# Antibody Fv substitutions against the fission yeast protein C1783.01

Target, the uncharacterized FAD-binding protein C1783.01 of Schizosaccharomyces pombe (possibly one domain of it): YGIFAAPILDVRVLTNPGAVKRTYNLCLDISKYPLLEGKDWKIGGSFGIMPPNSDAEVLHLAHLLKIPQHELYVTKVLRTNGGRWPTIWGEDKPRCLYTSLYHIFKWCSDFISKPPTKSLIRLLAEHTLNPVEKSVLLALSDFRQDESYCRICTQSCVTLPDILEAFPSCHPPVDHLISALPQLMPRWYSISNDPSLANKRLEMAFTVQEYHSPNGQSRTGICTGFLEDLALAFLKARHDGSLANKKFTVPMFRGVQQNPFAK

Starting antibody Fv: VH: EVQLVQSGAEVKKPGESLRISCKGSGYTFTEYYMHWVRQAPGQGLEWMGGISPNSGGTGYNQKFKGRVTISADKSISTAYLQWSSLKASDTAMYYCARSYPLGYEQSWFDPWGQGTLVTVSS VL: AIQLTQSPSSLSASVGDRVTITCSATQSLSYMHWYLQKPGQSPQLLIYLGSDRASGVPDRFSGSGSGTDFTLKISRVEAEDVGVYYCMQSLQYPWTFGQGTKVEIK

Predicted structure:
Amino acid sequence: YGIFAAPILDVRVLTNPGAVKRTYNLCLDISKYPLLEGKDWKIGGSFGIMPPNSDAEVLHLAHLLKIPQHELYVTKVLRTNGGRWPTIWGEDKPRCLYTSLYHIFKWCSDFISKPPTKSLIRLLAEHTLNPVEKSVLLALSDFRQDESYCRICTQSCVTLPDILEAFPSCHPPVDHLISALPQLMPRWYSISNDPSLANKRLEMAFTVQEYHSPNGQSRTGICTGFLEDLALAFLKARHDGSLANKKFTVPMFRGVQQNPFAK
Amino acid sequence: EVQLVQSGAEVKKPGESLRISCKGSGYTFTEYYMHWVRQAPGQGLEWMGGISPNSGGTGYNQKFKGRVTISADKSISTAYLQWSSLKASDTAMYYCARSYPLGYEQSWFDPWGQGTLVTVSS
Amino acid sequence: AIQLTQSPSSLSASVGDRVTITCSATQSLSYMHWYLQKPGQSPQLLIYLGSDRASGVPDRFSGSGSGTDFTLKISRVEAEDVGVYYCMQSLQYPWTFGQGTKVEIK
């Protein structure tokens, strides 16, 4: 089954004046969601959202990797060995992918929400020319001790782009990098209403996840940042009176069903 | 037409209590936030705090927290700013202003009330 | 709190002059909002979301900028444009205004 592009019907700002965190409620139209063999939505159930990386983050990564912008969009043929390549839902069967580096970075690769693994840092070290930079990366990837890795990468919320910026002599092959990056995973949300009512509407609330990069820049979580951008665009269109001319959708899918043997 | 109409000017002594009001009309009162903005004589504008009339939730600029209370009565589309004990330094023009709750950077004041001059002197 | 600094603090212009007011923020913003307070009146919205004109605001007013630097321009100033201009940010509570720019015409 596939990802459903659910139209946004309404947005409410739940944030009170003076609040530190921003919270929104979304109302989604699920009336056209493809139903599987008599299954229906369950009150209190869950659903997944497939958040893309932002275009700004994808273009920034491409710049750090020295990928020309025209090359970013060229269709390529990628052969997977199953299980570890960018696949929706963690497919374990080998196949050919007809896609671009842009699509891989936009929808498939998680280079923002998790710190680089030690094995990824080792790959970076192997492709770093400056001896001082290389020695630091080798120390971070050292399997014999974790102190430097935990303090610098995990506790400081370091990302792959942060490392590439800090180590300008690091030039990893893009093919090796893509194979080493984790897959971008869905984010799960609870349904806050009963969608079995006549209108087939799904309501959910989310709070924007914020954190600061090592250089002090404010960052948002991939999914809640994506949802906030949609919410703000919807609200602006409603304020401007242009809502009828625009379509706002959330890529989503229904949550895991109950164990059928319980009935 | 959207309008915010404030209560009239007040002349008070230090230590007295005061509640001023702002009545909204021409729109759904509970769909918008209401804010209070202070302008001391000859000075600029200073956000004091705001309220969500639907939930009753309030927020204050730390400078005024504990010195004023913001409230609303949604049944009569009216917001209030209240002092329990006025000081001479509270002499200022006080405006109410409505904001659409678009969130994050996308909030502005439109319209503003006409202002309530509060004079506190012995 | 995010501080906003306007420049200039005051200016005097002749009718038909081009007027430029700047607003500098201590943190990066996507949008600036602008208000005019005419003598003896409450503030009124001029520009919201950086560049959108409020209802009834003439097209001689324009807003621009991003990051930490924002600009309000009056392409051909008129006598009715006298007053104090304020920028405002709504990224972070407490919401804050610039100190104001007094514009006199003559």

The target site combines strand residues Val13, Tyr24 and Glu210, a loop running through Thr15, Asn16, Pro17 and Arg22, and a helical surface that includes Leu232, Leu235, Lys236 and His239. Numbering is sequential along each chain shown and follows no antibody scheme. All structures are predictions, and every change in binding is computed from them rather than measured. The starting Fv, which is the first running best, has no reliable placement on the target.

## Round 1. Heavy positions 100 and 101

Heavy p.Tyr100Trp + p.Pro101Asp is predicted to be neutral, ranking as poorly as the start. A larger aromatic ring and a new negative charge in CDR-H3 leave the Fv without a defined binding mode, and neither is kept.

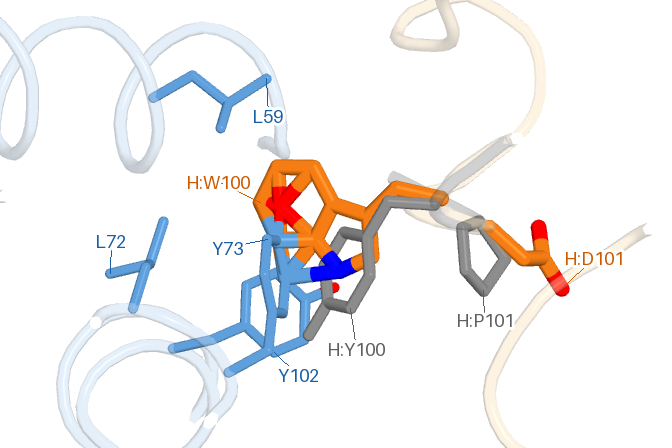
Heavy p.Tyr100Trp + p.Pro101Asp near target Leu59, Leu72, Tyr73 and Tyr102, with the earlier binder overlaid on the new pose (old side chains gray, new ones orange, target residues blue). These views use one predicted model apiece and draw its polar contacts as dashes; only those that persist from model to model count as bonds in the text.

## Round 2. Heavy positions 59 and 101

Heavy p.Gly59Asn + p.Pro101Asp ranks neither higher nor lower than the start. Pairing the aspartate with a polar amide in CDR-H2 still gives no dependable interface to interpret, so the start remains the running best.

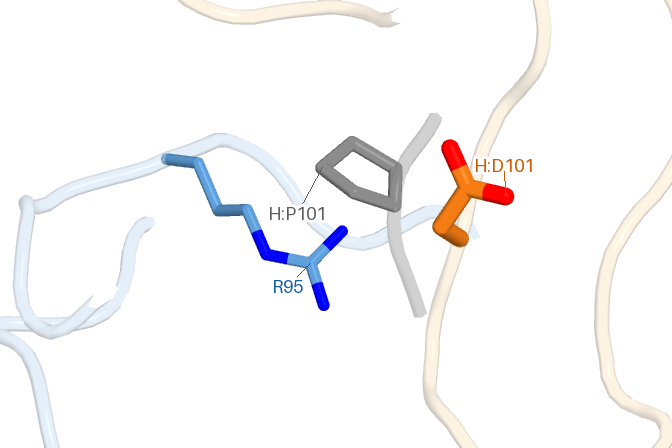
Heavy p.Pro101Asp near target Arg95, with the earlier binder overlaid on the new pose.

## Round 3. Heavy position 50

The single substitution heavy p.Gly50Val is also predicted to be neutral. It adds a branched hydrophobic side chain to CDR-H2, but the placement stays uncertain and glycine is retained.

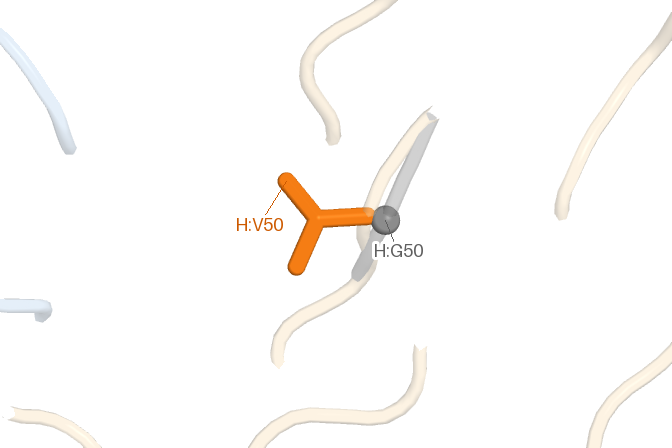
Heavy p.Gly50Val, with the earlier binder overlaid on the new pose and no target residue near enough to draw.

## Round 4. Heavy position 101

Heavy p.Pro101Met performs as poorly as the start in silico and is dropped. Methionine lifts proline's backbone constraint and offers a flexible hydrophobic chain, yet the Fv does not settle on a site. Removing the proline is apparently not enough.

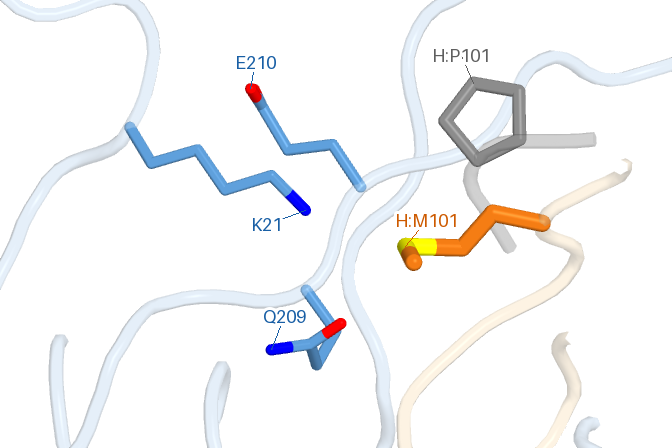
Heavy p.Pro101Met near target Lys21, Gln209 and Glu210, with the earlier binder overlaid on the new pose.

## Round 5. Heavy position 101

Heavy p.Pro101Tyr is predicted to improve binding greatly and becomes the running best. The Fv now adopts a defined pose, in which the tyrosine lies against target Val13 and Tyr24 and hydrogen-bonds to the latter. Its neighbour, heavy Leu102, rests on target Leu235 and Lys236.

Tyrosine combines a flat hydrophobic ring with a polar hydroxyl. That pairing, which methionine lacks, plausibly suits a patch formed by a valine and another tyrosine.

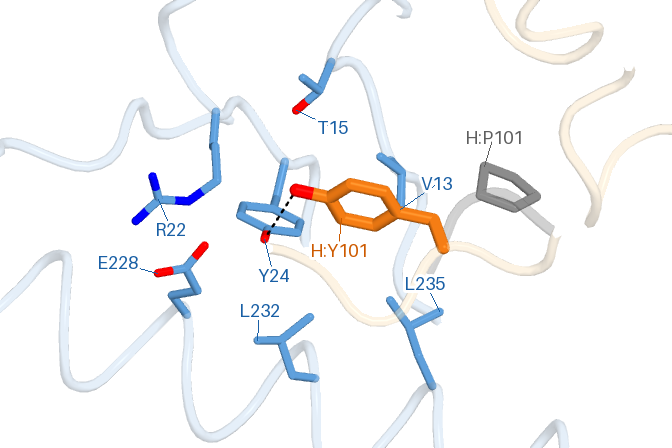
Heavy p.Pro101Tyr among target Val13, Thr15, Arg22, Tyr24 and Leu232.

## Round 6. Heavy position 101

Heavy p.Tyr101Ile ranks far lower than the running best. The packing and hydrogen bond at target Val13 and Tyr24 give way to an uncertain placement. As with methionine, hydrophobic bulk alone seems unable to replace the ring and hydroxyl, and tyrosine stays.

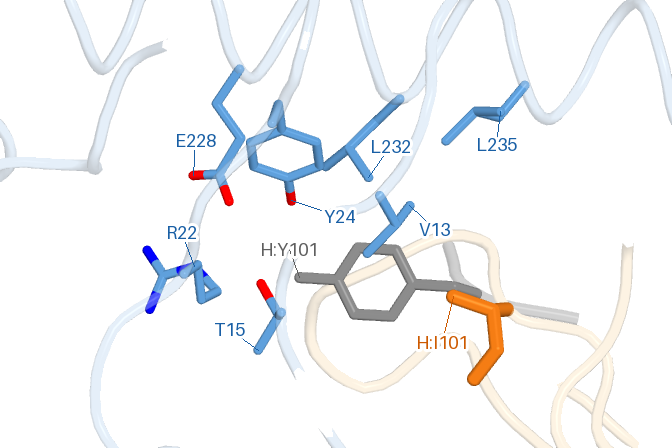
Heavy p.Tyr101Ile among target Val13, Tyr24, Glu228 and Leu235.

## Round 7. Heavy positions 101 and 102

Heavy p.Tyr101Asp + p.Leu102Met is predicted to impair binding and is discarded. It replaces both the tyrosine on target Val13 and Tyr24 and the leucine on target Leu235 and Lys236, and no reliable pose remains. Disturbing the strand and helix contacts together may be too costly, but the two effects cannot be separated.

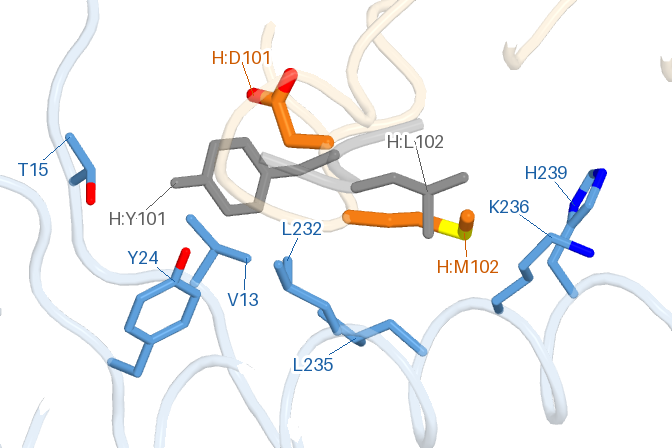
Heavy p.Tyr101Asp + p.Leu102Met with target Val13, Tyr24, Leu235, Lys236 and His239.

## Round 8. Heavy position 101 and light position 91

Heavy p.Tyr101Asp + light p.Leu91Tyr outperforms the running best in silico, and both substitutions are carried forward. The local contacts do not explain this. Heavy Asp101 only grazes target Val13 and lacks the bond to target Tyr24, while light position 91, in CDR-L3, makes no consistent target contact before or after.

The pose shifts, however. Heavy Tyr33 gains a hydrogen bond to the backbone of target Val13, heavy His35 meets target Pro17, and heavy Leu102 reaches target His239. In exchange, heavy Glu31 loses its packing and salt bridge with target Arg238, and heavy Ser55 its hydrogen bond to target Asn16. The gain may come from this repositioning, which cannot be assigned to either substitution alone.

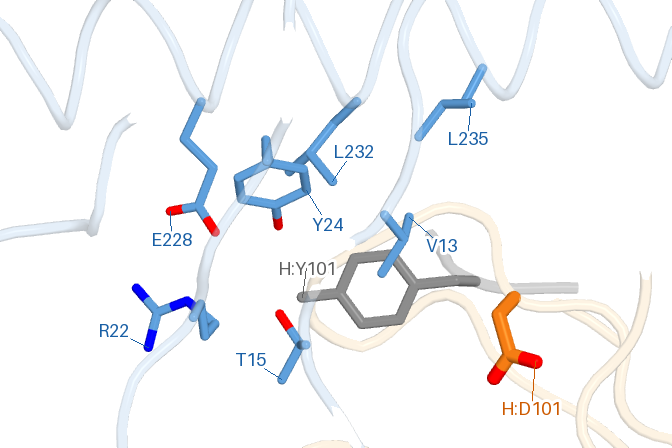
Heavy p.Tyr101Asp among target Val13, Thr15, Tyr24 and Leu232.

## Round 9. Heavy position 54 and light position 91

Heavy p.Asn54Tyr + light p.Tyr91Leu is predicted to be roughly neutral, so the running best is unchanged. The new CDR-H2 tyrosine merely brushes target Arg12, where asparagine has no lasting contact. Heavy His35 loses its packing on target Pro17, as does heavy Gln106 on target Leu232. Light Tyr91 thus appears dispensable, at least alongside heavy Tyr54.

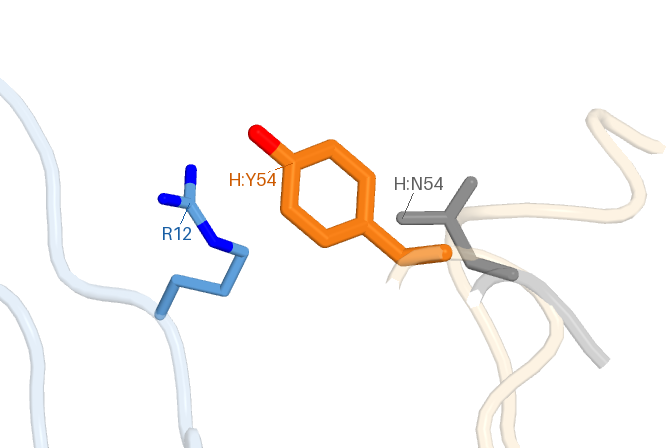
Heavy p.Asn54Tyr beside target Arg12.

## Round 10. Heavy positions 100 and 107 and light position 91

Heavy p.Tyr100His + heavy p.Ser107Asn + light p.Tyr91Leu underperforms in silico and is not kept. Heavy Tyr100 packs against target His239, which the smaller histidine hardly reaches. The other two positions have no persistent target contact. Heavy Ser55 regains its bond to target Asn16, while heavy Tyr33 loses its bond to the target Val13 backbone. These losses may contribute, but no single substitution can be blamed.

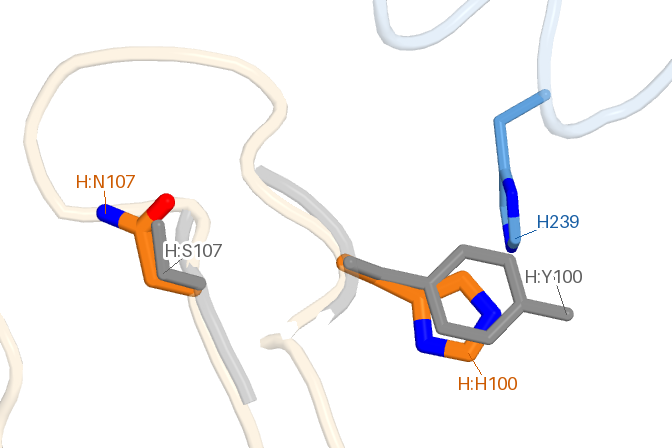
Heavy p.Tyr100His + p.Ser107Asn with target His239.

## Round 11. Heavy position 105 and light position 91

Heavy p.Glu105Gly + light p.Tyr91Leu probably ranks lower and is set aside. Neither original residue steadily touches the target, yet the placement becomes unreliable. Glycine may loosen CDR-H3, or the light-chain reversion may alter its support, though the contacts establish neither.

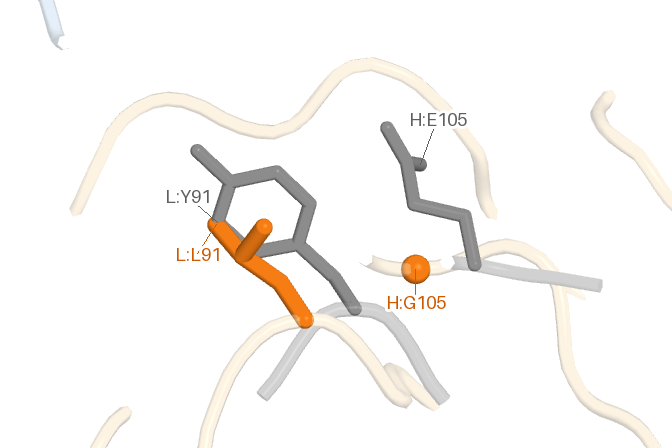
Heavy p.Glu105Gly + light p.Tyr91Leu, with no target residue near enough to draw.

## Round 12. Heavy position 107 and light positions 91 and 92

Heavy p.Ser107Asn + light p.Tyr91Leu + light p.Gln92Arg is predicted, with some doubt, to be deleterious, and the running best stands. Of the three positions, only light 92 gains target contacts. Its arginine forms a salt bridge with target Glu210 and a hydrogen bond to target Ser218, but approaches the like charge of target Arg22.

Elsewhere, heavy Asp101 gains packing on target Val13, while heavy Tyr33 loses its bond to that residue's backbone and heavy His35 leaves target Pro17. The new polar contacts may not repay those losses and the repulsion.

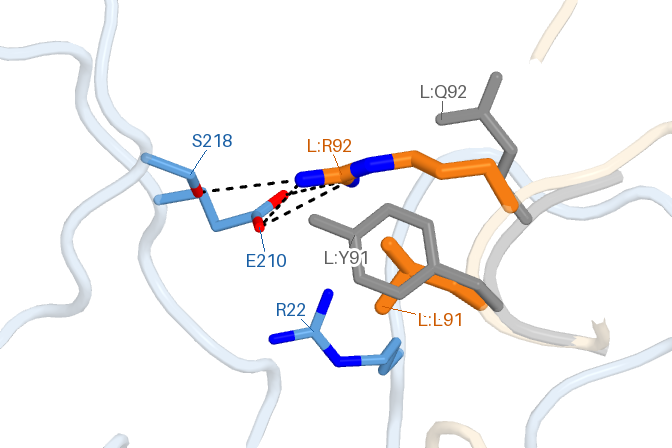
Light p.Tyr91Leu + p.Gln92Arg with target Arg22, Glu210 and Ser218.

## Round 13. Heavy position 106 and light position 91

Heavy p.Gln106Glu + light p.Tyr91Leu is predicted to impair binding severely and is rejected. Heavy Gln106 lies against target Leu232 in the running best, whereas the variant has no dependable pose. Glutamate has a similar shape but lacks the amide's hydrogen-bond donor and would put a charge against a hydrophobic surface. It is the likelier cause, since round 9 tolerates the light-chain reversion, but it is not tested alone.

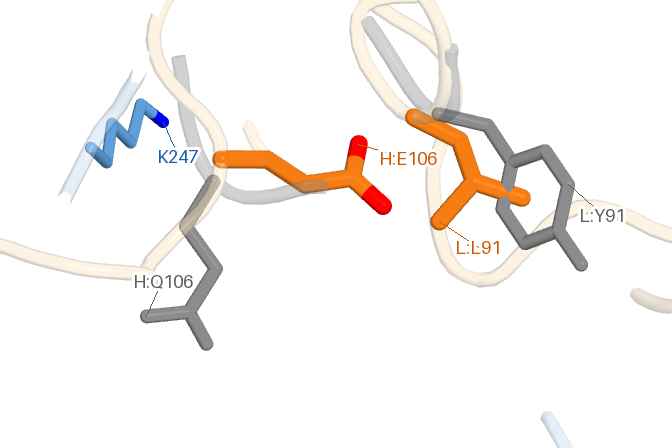
Heavy p.Gln106Glu + light p.Tyr91Leu with target Lys247, the earlier binder overlaid on the new pose.

## Round 14. Heavy positions 100, 104 and 107

Heavy p.Tyr100His + p.Tyr104Arg + p.Ser107Gln ranks higher and becomes the running best. Heavy Tyr104 packs against target Arg22 and Leu232 and bonds through its backbone to target Tyr24. Arginine keeps that bond and the Arg22 packing, gives up Leu232, and adds a salt bridge to target Glu210.

Heavy His100 loses the tyrosine's contact with target His239, and heavy position 107 stays without a steady contact. The salt bridge plausibly outweighs the lost packing and the nearby positive charge of target Arg22, although no variant isolates it.

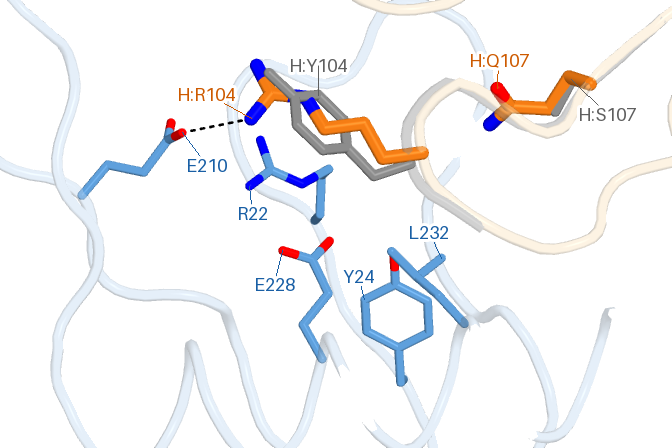
Heavy p.Tyr104Arg + p.Ser107Gln with target Arg22, Tyr24, Glu210, Glu228 and Leu232.

## The resulting design

The round 14 design is the overall best and ranks far higher than the start, with moderate confidence in its predicted interface. It carries heavy p.Tyr100His + p.Pro101Asp + p.Tyr104Arg + p.Ser107Gln and light p.Leu91Tyr.

Final sequence: VH: EVQLVQSGAEVKKPGESLRISCKGSGYTFTEYYMHWVRQAPGQGLEWMGGISPNSGGTGYNQKFKGRVTISADKSISTAYLQWSSLKASDTAMYYCARSHDLGREQQWFDPWGQGTLVTVSS VL: AIQLTQSPSSLSASVGDRVTITCSATQSLSYMHWYLQKPGQSPQLLIYLGSDRASGVPDRFSGSGSGTDFTLKISRVEAEDVGVYYCMQSYQYPWTFGQGTKVEIK

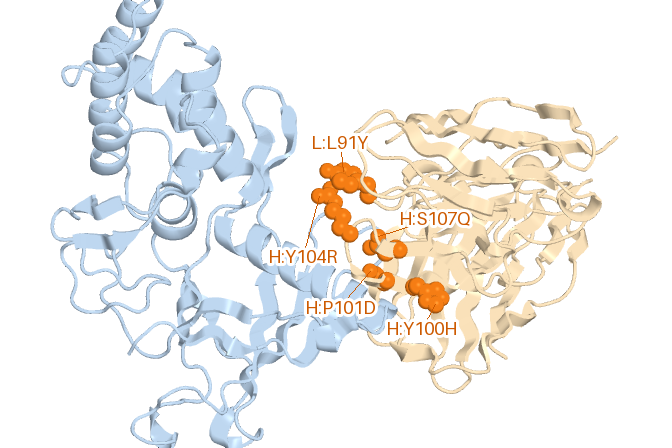
The whole final complex, with the target pale blue, the binder pale orange and side chains that differ from the start as orange spheres.

## What the predictions favor

On the target helix, the predictions favor uncharged packing partners. Heavy Leu102 covers target Leu235 and His239, the aromatic heavy Trp108 and light Tyr48 also meet His239, and light Leu49 rests on target Lys236. The neutral amide of heavy Gln106 suits target Leu232, packing against it and bonding to its backbone.

On the target loop, ring side chains gather around Pro17: heavy Tyr33, heavy His35 and light Tyr93. Heavy Tyr33, Ser55 and Gly59 add hydrogen bonds to target Thr15, Asn16 and Pro17, respectively. Most of these binder positions are never varied, so their roles rest on the modelled structure.

On the strands, heavy position 101 faces target Val13. Tyrosine there establishes a pose by itself, while aspartate is favored only in certain combinations, with a shifted pose. At heavy 104, the best design has a long cationic side chain that reaches target Glu210 while preserving the backbone bond to target Tyr24.

The predictions argue against proline, methionine or isoleucine at heavy 101 and, less directly, against glutamate at heavy 106 and perhaps glycine at heavy 105. They also caution against gaining a salt bridge at the expense of the contacts around target Val13 and Pro17.